The target is a putative FdxN element excision controlling factor protein from Cyanobacteriota. Its binding site combines a hydrophobic patch on a helix, loops with exposed backbone groups, and several acidic side chains.

Target sequence: MAELKDYRCLVEDLLRELHGYDHSSHSDVESQLVFDAEHNHYLLIDVGWEQKQFVYGTIVHIDIKDNKVWIQRNNTEINLAERLVEQGIPKQNIVLGLHSPFMRKASGYAVG

Starting minibinder, 79 residues: MSEEERKEREKRWAEQAKEFGELEKAIRLRLKGYSRREIRAVNQKFQKYDAAFEAPNPDQDEVREALRKLEELKRSLRR

Predicted structure:
Amino acid sequence: MAELKDYRCLVEDLLRELHGYDHSSHSDVESQLVFDAEHNHYLLIDVGWEQKQFVYGTIVHIDIKDNKVWIQRNNTEINLAERLVEQGIPKQNIVLGLHSPFMRKASGYAVG
Amino acid sequence: MSEEERKEREKRWAEQAKEFGELEKAIRLRLKGYSRREIRAVNQKFQKYDAAFEAPNPDQDEVREALRKLEELKRSLRR
């Protein structure tokens, strides 16, 4: 079973993989990895200009807290929770923070 | 409210939450190949419709409408 240090590595590796998928030479929007390992906040964000609109938004936000991995935002086509399970994080150590507490009860993951 | 009524309400909500999750999963599978902007717009709808599930007492009309709109969204996407 993975330890918390392993969770950090798995989360960082997942976000690096997602970051690699979305490189585009046709836009001034940049995808940025923001890892705050001291407080266990792991983000992938988009920032920049696309046509006439400033884009600023979180694509993925994952926290590690209370010995669990919290998926706080997922603006991708990837089921992040299933991916983390495939990488060895037990379902009981994953929280779908982006869902209401009621929705979490039916998810098969941890409620909090 | 009786214990039986409480159990029936909770069972109904759990079934609806499960249906929401199944729709979310199906929609994400269909989003492969879409632009990041398009995926973001769809994911914002998940968050909006998730809000219809108030704990502990979701509004049934809002939940049904959210599920209906998600089903429509799924049908609009590439299979």
């Amino acid at each position: 079973m993975a330890e918390l240090k392993d969770y950090r590595c798995l989360v960082e590796d997942l976000l690096r993989e997602l970051h690699g998928y979305d490189h585009s030479s046709h836009s001034d929007v940049e995808s940025q990895l923001v890892f705050d390992a001291e407080h266990n906040h792991y983000l992938l964000i988009d920032v920049g200009w696309e046509q006439k609109q400033f884009v600023y938004g979180t694509i993925v936000h994952i926290d590690i807290k209370d010995n669990k991995v919290w998926i706080q935002r997922n603006n991708t086509e990837i089921n992040l929770a299933e991916r983390l399970v495939e990488q060895g994080i037990p379902k009981q150590n994953i929280v779908l923070g982006l869902h209401s507490p009621f929705m979490r009860k039916a998810s098969g993951y941890a409620v909090g | 409210m009786s214990e039986e009524e409480r159990k029936e309400r909770e069972k109904r909500w759990a079934e609806q939450a499960k249906e929401f999750g199944e729709l979310e999963k199906a929609i994400r599978l269909r989003l492969k190949g879409y632009s990041r902007r398009e995926i973001r717009a769809v994911n914002q709808k998940f968050q909006k419709y998730d809000a219809a599930f108030e704990a502990p007492n979701p509004d049934q009309d809002e939940v049904r409408e959210a599920l209906r709109k998600l089903e429509e969204l799924k049908r609009s996407l590439r299979r």

The binder meets this site with two helices. The hydrophobic patch centres on target F102 and M103, beside H99 and S100, and another stretch of the site runs from target N74 to N79.

All structures and binding effects described here are computed predictions, and none has been measured. Each candidate is made from and compared with the baseline, the best design so far, and its substitutions carry forward only with a predicted gain.

## Candidate 1

Binder E24, in helix 1, hydrogen-bonds to target H99. What does E24->H do?

Result: A predicted loss. The candidate has no reliable bound position, so its contacts cannot be read. Histidine may be a poor replacement for the carboxylate that pairs with H99.

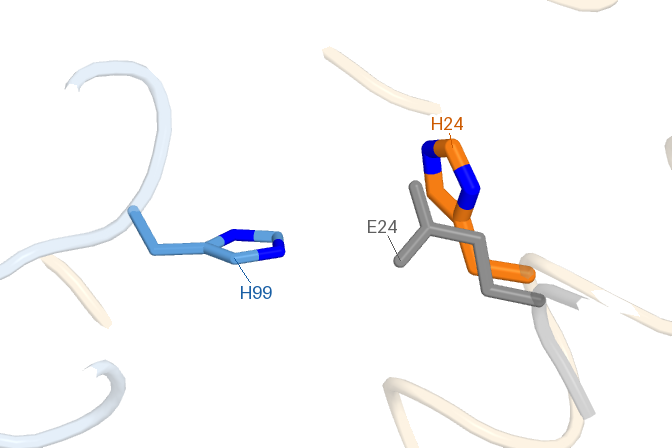
E24->H near target H99, with the old side chain gray, the new one orange and the target blue. Throughout, dashed lines are the polar contacts of just the one model drawn; the text counts only contacts that most of the models share.

## Candidate 2

Binder A17, in helix 1, rests against target M103. How does A17->T fare?

Result: The predicted effect is negative. Threonine still meets M103, but binder N43 and D50 lose hydrogen bonds to the target backbone. The branched side chain may shift how the helices sit.

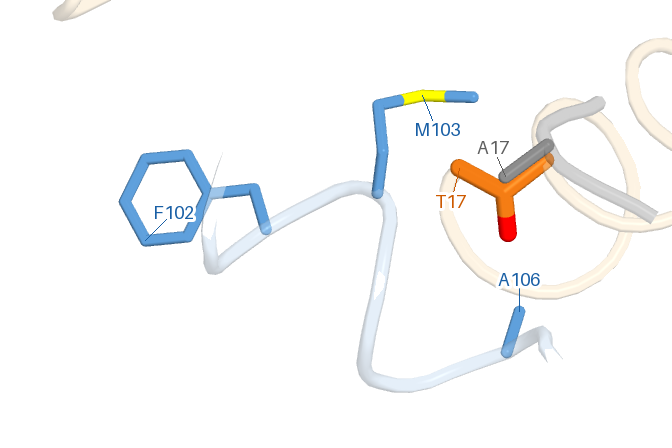
A17->T beside target F102, M103 and A106.

## Candidate 3

In helix 1, binder R28 hydrogen-bonds to the backbone of target T76 and lies against E77. What follows from R28->H?

Result: This is a predicted loss, despite a new hydrogen bond from binder N43 to target N75. Histidine only grazes T76 and E77, probably because it lacks arginine's reach.

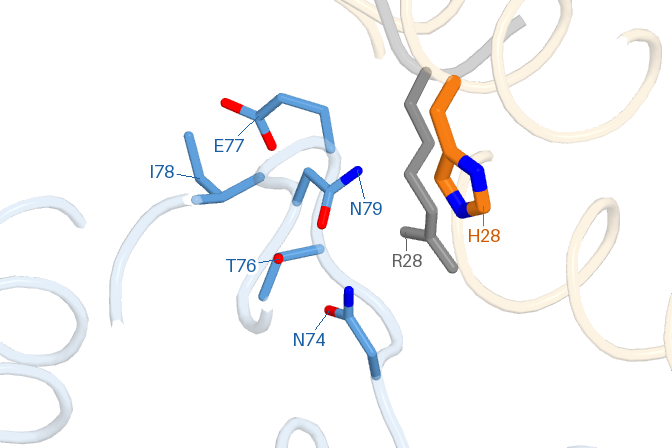
R28->H with target N74, T76, E77, I78 and N79.

## Candidate 4

A17->G removes the binder methyl group that contacts target M103. Does it matter?

Result: Predicted binding is about the same, so alanine stays. Glycine makes only faint contact with target M103 and A106, suggesting that the methyl contributes little.

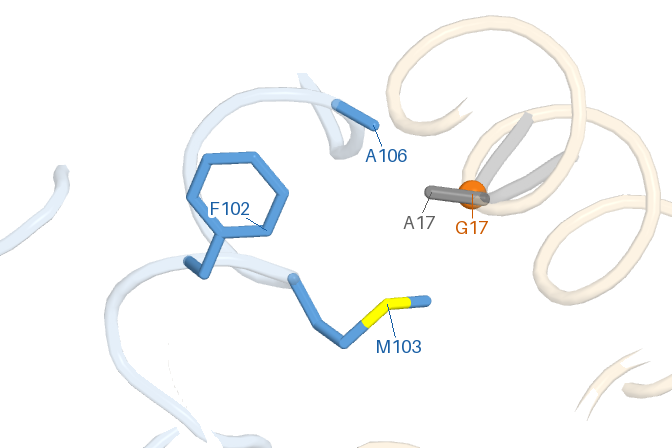
A17->G beside target F102, M103 and A106.

## Candidate 5

R28->V puts a short, nonpolar side chain where the binder's arginine meets target T76 and E77. What is the effect?

Result: The predicted effect is negative, and the binder cannot be placed with confidence. A likely reason is that valine's side chain cannot hydrogen-bond to the loop.

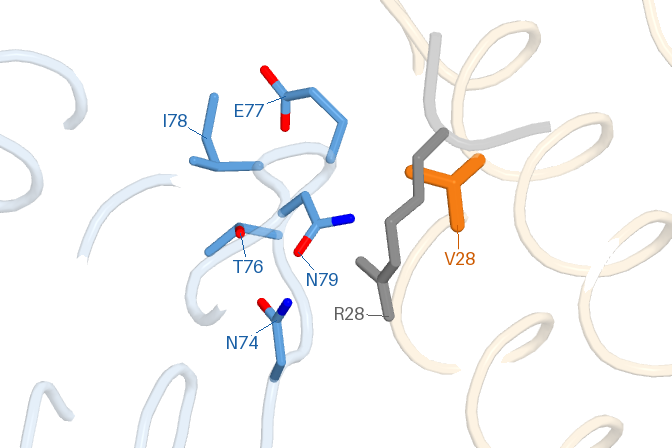
R28->V with target N74, T76, E77, I78 and N79.

## Candidate 6

Binder A17 touches target M103. Binder R36, in helix 2, forms salt bridges with target D22 and D46, hydrogen-bonds to S31 and contacts I59. How do A17->L and R36I's isoleucine (R36->I) fare together?

Result: The pair gives a predicted loss. Leucine contacts target F102 and M103, while isoleucine keeps only I59. Among other shifts, binder K25 loses its salt bridge to target E82. Removing a positive charge from an acidic region is a plausible cause, but neither substitution is tested alone.

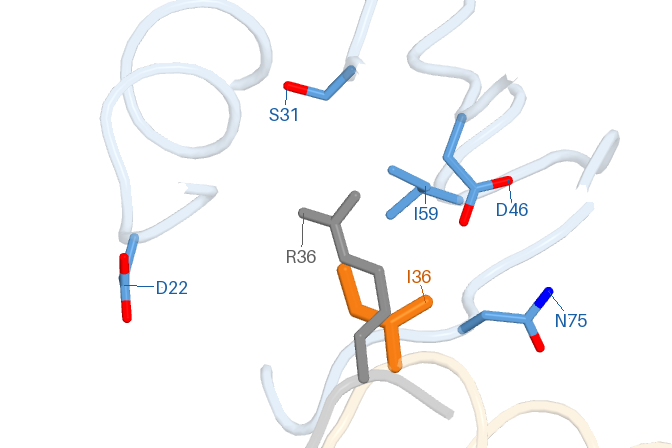
R36->I among target D22, S31, D46, I59 and N75.

## Candidate 7

Binder I39, in helix 2, sits against target T76 and E77. What happens with I39->H?

Result: A predicted loss, with no dependable model of the complex. A polar ring may fit this loop less well than an aliphatic side chain.

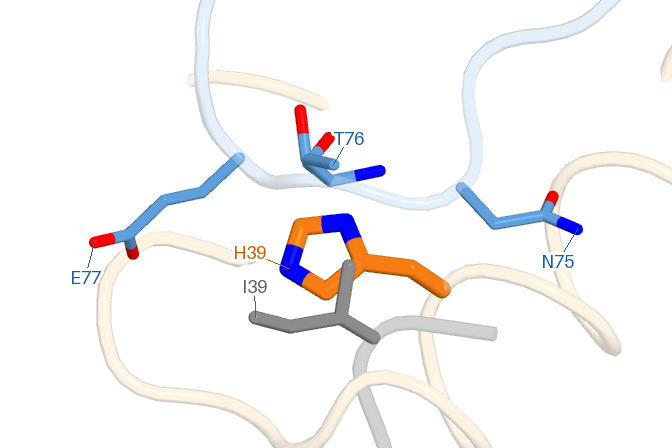
I39->H next to target N75, T76 and E77.

## Candidate 8

Binder E24 hydrogen-bonds to target H99. Binder N43, in helix 2, bonds to the backbone of target N74 and touches N75. What comes of combining E24->S and N43->Q?

Result: The predicted effect is negative, and the docking is uncertain. Changing side-chain lengths could misalign both hydrogen bonds, though the two effects cannot be separated.

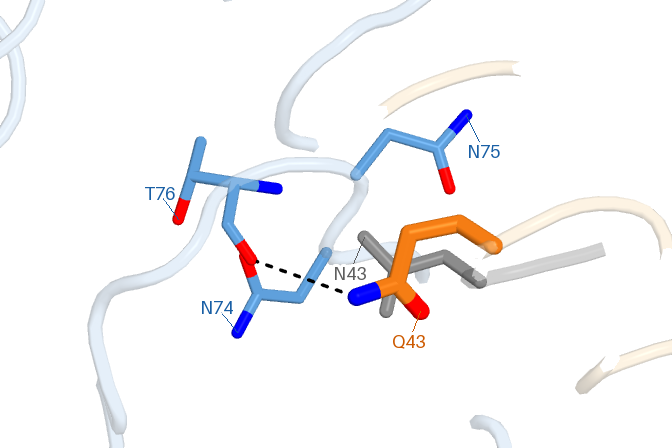
N43->Q next to target N74, N75 and T76.

## Candidate 9

Binder D50, in helix 2, contacts target H99 and M103 and hydrogen-bonds to the side chain and backbone of S100. What does D50->L do?

Result: The predicted effect is neutral, and the starting design remains the baseline. Leucine keeps only the H99 contact, and binder N43 loses its bond to target N74. New contacts may compensate: binder R40 forms salt bridges with target D46 and E50, and binder R28 reaches target N74.

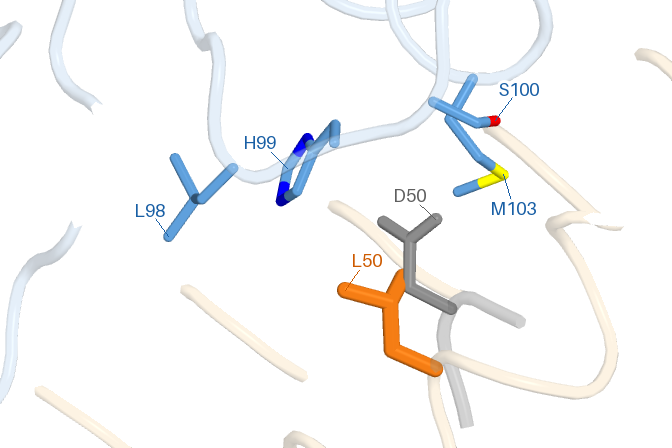
D50->L with target L98, H99, S100 and M103.

## Candidate 10

D50->E lengthens the same binder side chain, beside target H99, S100 and M103, while keeping its charge. How does it compare?

Result: A predicted gain makes this the new baseline. Glutamate retains the packing and the S100 backbone bond, and trades the S100 side-chain bond for one to H99. The extra methylene probably positions the carboxylate better.

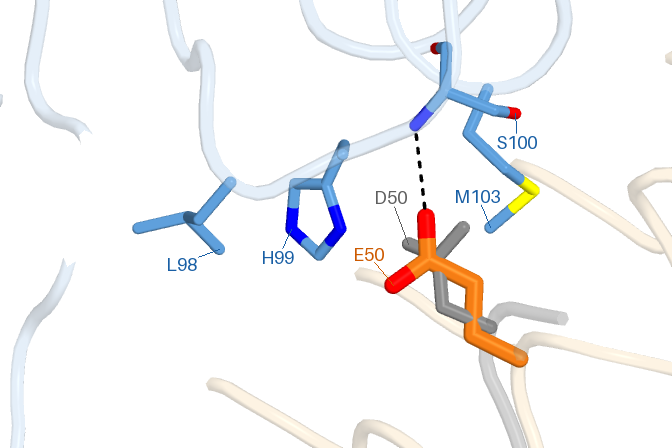
D50->E with target L98, H99, S100 and M103.

## Candidate 11

Binder L29, late in helix 1, has no consistent contact with the target. What might L29->P change?

Result: The predicted gain is large, and proline joins the baseline. It only brushes target E77 and N79, but binder K25 adds a backbone hydrogen bond to target N79 and packing against E82, while binder A17 reaches target F102. Proline restricts the backbone, so it may reshape the helix end and seat its neighbours better.

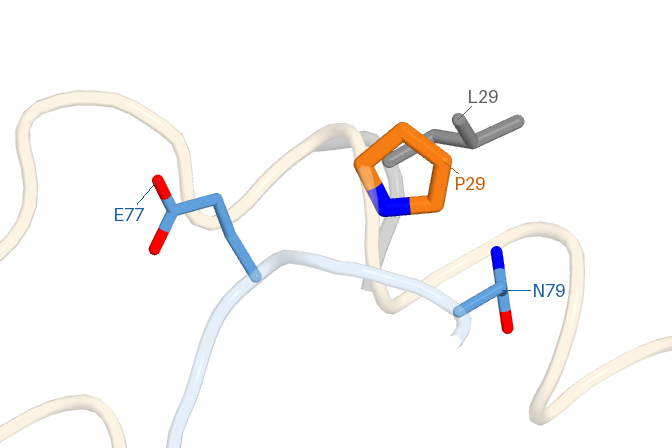
L29->P near target E77 and N79.

## Candidate 12

Binder R28 now hydrogen-bonds to the backbone of target N74 and T76 and lies against N74, E77, I78 and N79. What is the effect of R28->Q?

Result: The predicted effect is negative. Glutamine bonds to the backbone of T76 and I78 but packs against only E77 and I78. Binder K25 loses its added contacts, and binder W13 its packing against target F102. Arginine's length and charge seem to suit this loop better.

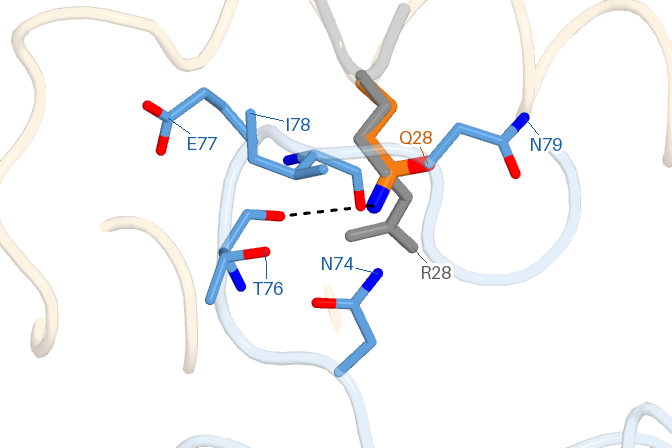
R28->Q with target N74, T76, E77, I78 and N79.

## Candidate 13

With binder R28 lying along the target's N74 to N79 stretch in this baseline, how does R28->H fare?

Result: Here the predicted loss is large. Histidine merely skims the stretch, and binder K25 loses its backbone bond to target N79. The short ring apparently cannot reproduce arginine's hydrogen bonds.

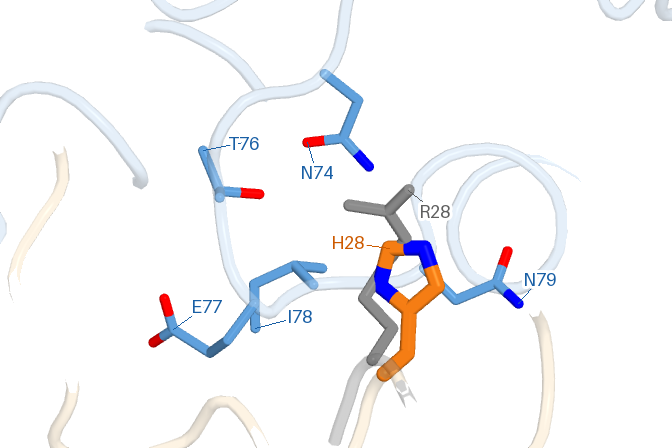
R28->H beside target N74, T76, E77, I78 and N79.

## Candidate 14

Binder G21, in helix 1, makes no lasting target contact. What follows from G21->L?

Result: The predicted effect is positive, and the substitution is kept. Leucine nestles against target H99, M103, A106 and S107, probably filling empty space at the hydrophobic patch. It also favors a helix more than glycine does.

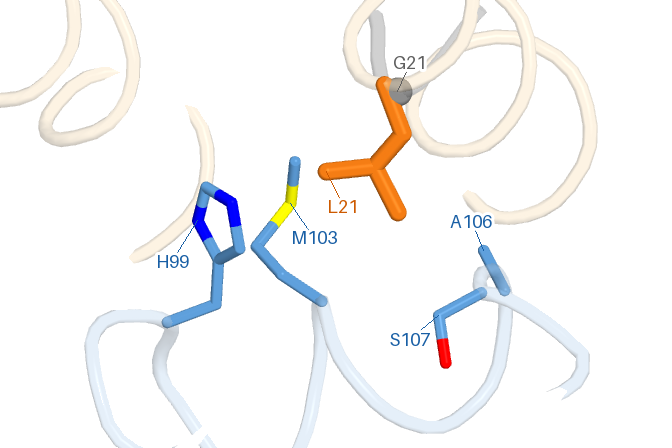
G21->L among target H99, M103, A106 and S107.

## Candidate 15

Binder K25, in helix 1, packs and forms a salt bridge with target E82, while its backbone bonds to target N79. What does K25->R do?

Result: There is essentially no predicted change, so lysine stays. Arginine makes the same contacts, suggesting that either positive side chain serves.

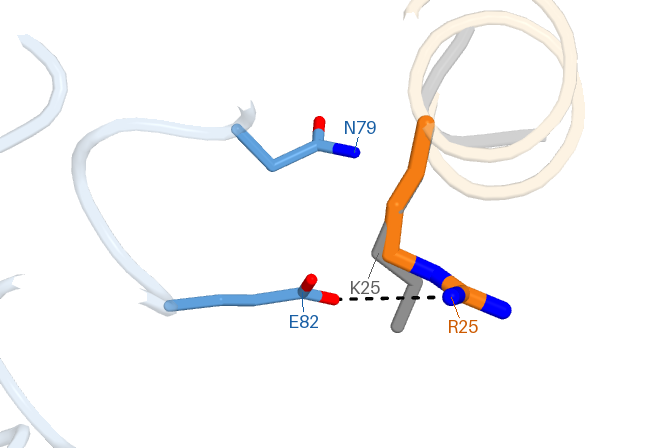
K25->R near target N79 and E82.

## Candidate 16

Binder F53, in helix 2, rests on target F102 and M103. How does F53->W compare?

Result: Predicted binding holds level, and phenylalanine is retained. Tryptophan meets the same residues, so its larger ring seems to add little, and binder A17 loses contact with target F102.

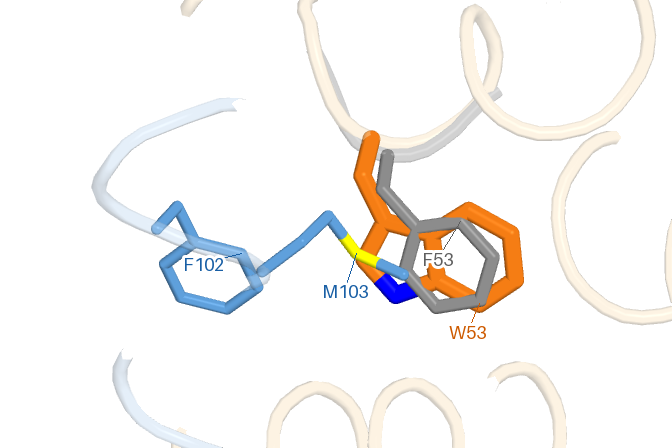
F53->W beside target F102 and M103.

## Candidate 17

In the baseline, binder W13 in helix 1 only grazes target F102, and binder R40 in helix 2 lightly touches target V55 and N75. What do W13->L and R40->D do together?

Result: The pair brings a predicted gain and is kept. Leucine packs against F102, while aspartate forms a salt bridge with target R73 and bonds through its backbone to N75. Binder R36 also gains hydrogen bonds to target N75, though binder N43 stops packing there. Closer packing, charge pairing or both could be responsible, since neither substitution is isolated.

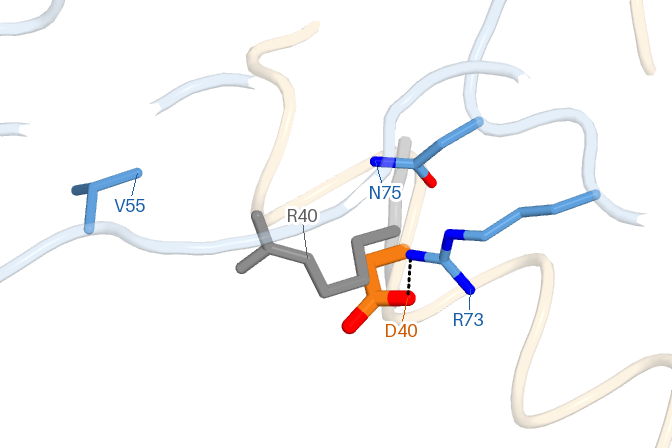
R40->D with target V55, R73 and N75.

## What the target wants

The best design is candidate 17, which carries W13->L, G21->L, L29->P, R40->D and D50->E. It shows a large predicted gain over the start, with a confidently modelled interface.

Final sequence: MSEEERKEREKRLAEQAKEFLELEKAIRPRLKGYSRREIDAVNQKFQKYEAAFEAPNPDQDEVREALRKLEELKRSLRR

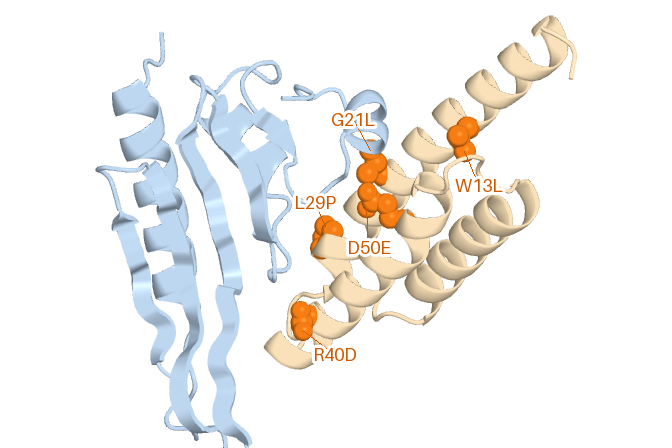
The final complex, with the target pale blue, the binder pale orange and side chains that differ from the start as orange spheres.

The predictions favor hydrophobic cover around target F102 and M103, supplied by binder L13, A17, F20, L21 and F53. Position 17 does well with a small residue, and position 53 accepts phenylalanine or tryptophan. Beside this patch, binder E24, E50 and E54 offer carboxylates to target H99 and S100.

Along target N74 to N79, the clearest preference is for arginine at binder position 28, with proline at 29, supported by aliphatic I39 and the amide of N43. Complementary charges surround these contacts: binder K25 (or arginine) with target E82, binder R36 with target D22, binder R37 with target E50, and binder D40 with target R73.

In the binder, the predictions disfavor shorter replacements for R28, threonine at 17, and histidine at 24 or 39. They also disfavor A17->L with R36->I, and E24->S with N43->Q, although that evidence applies only to the pairs.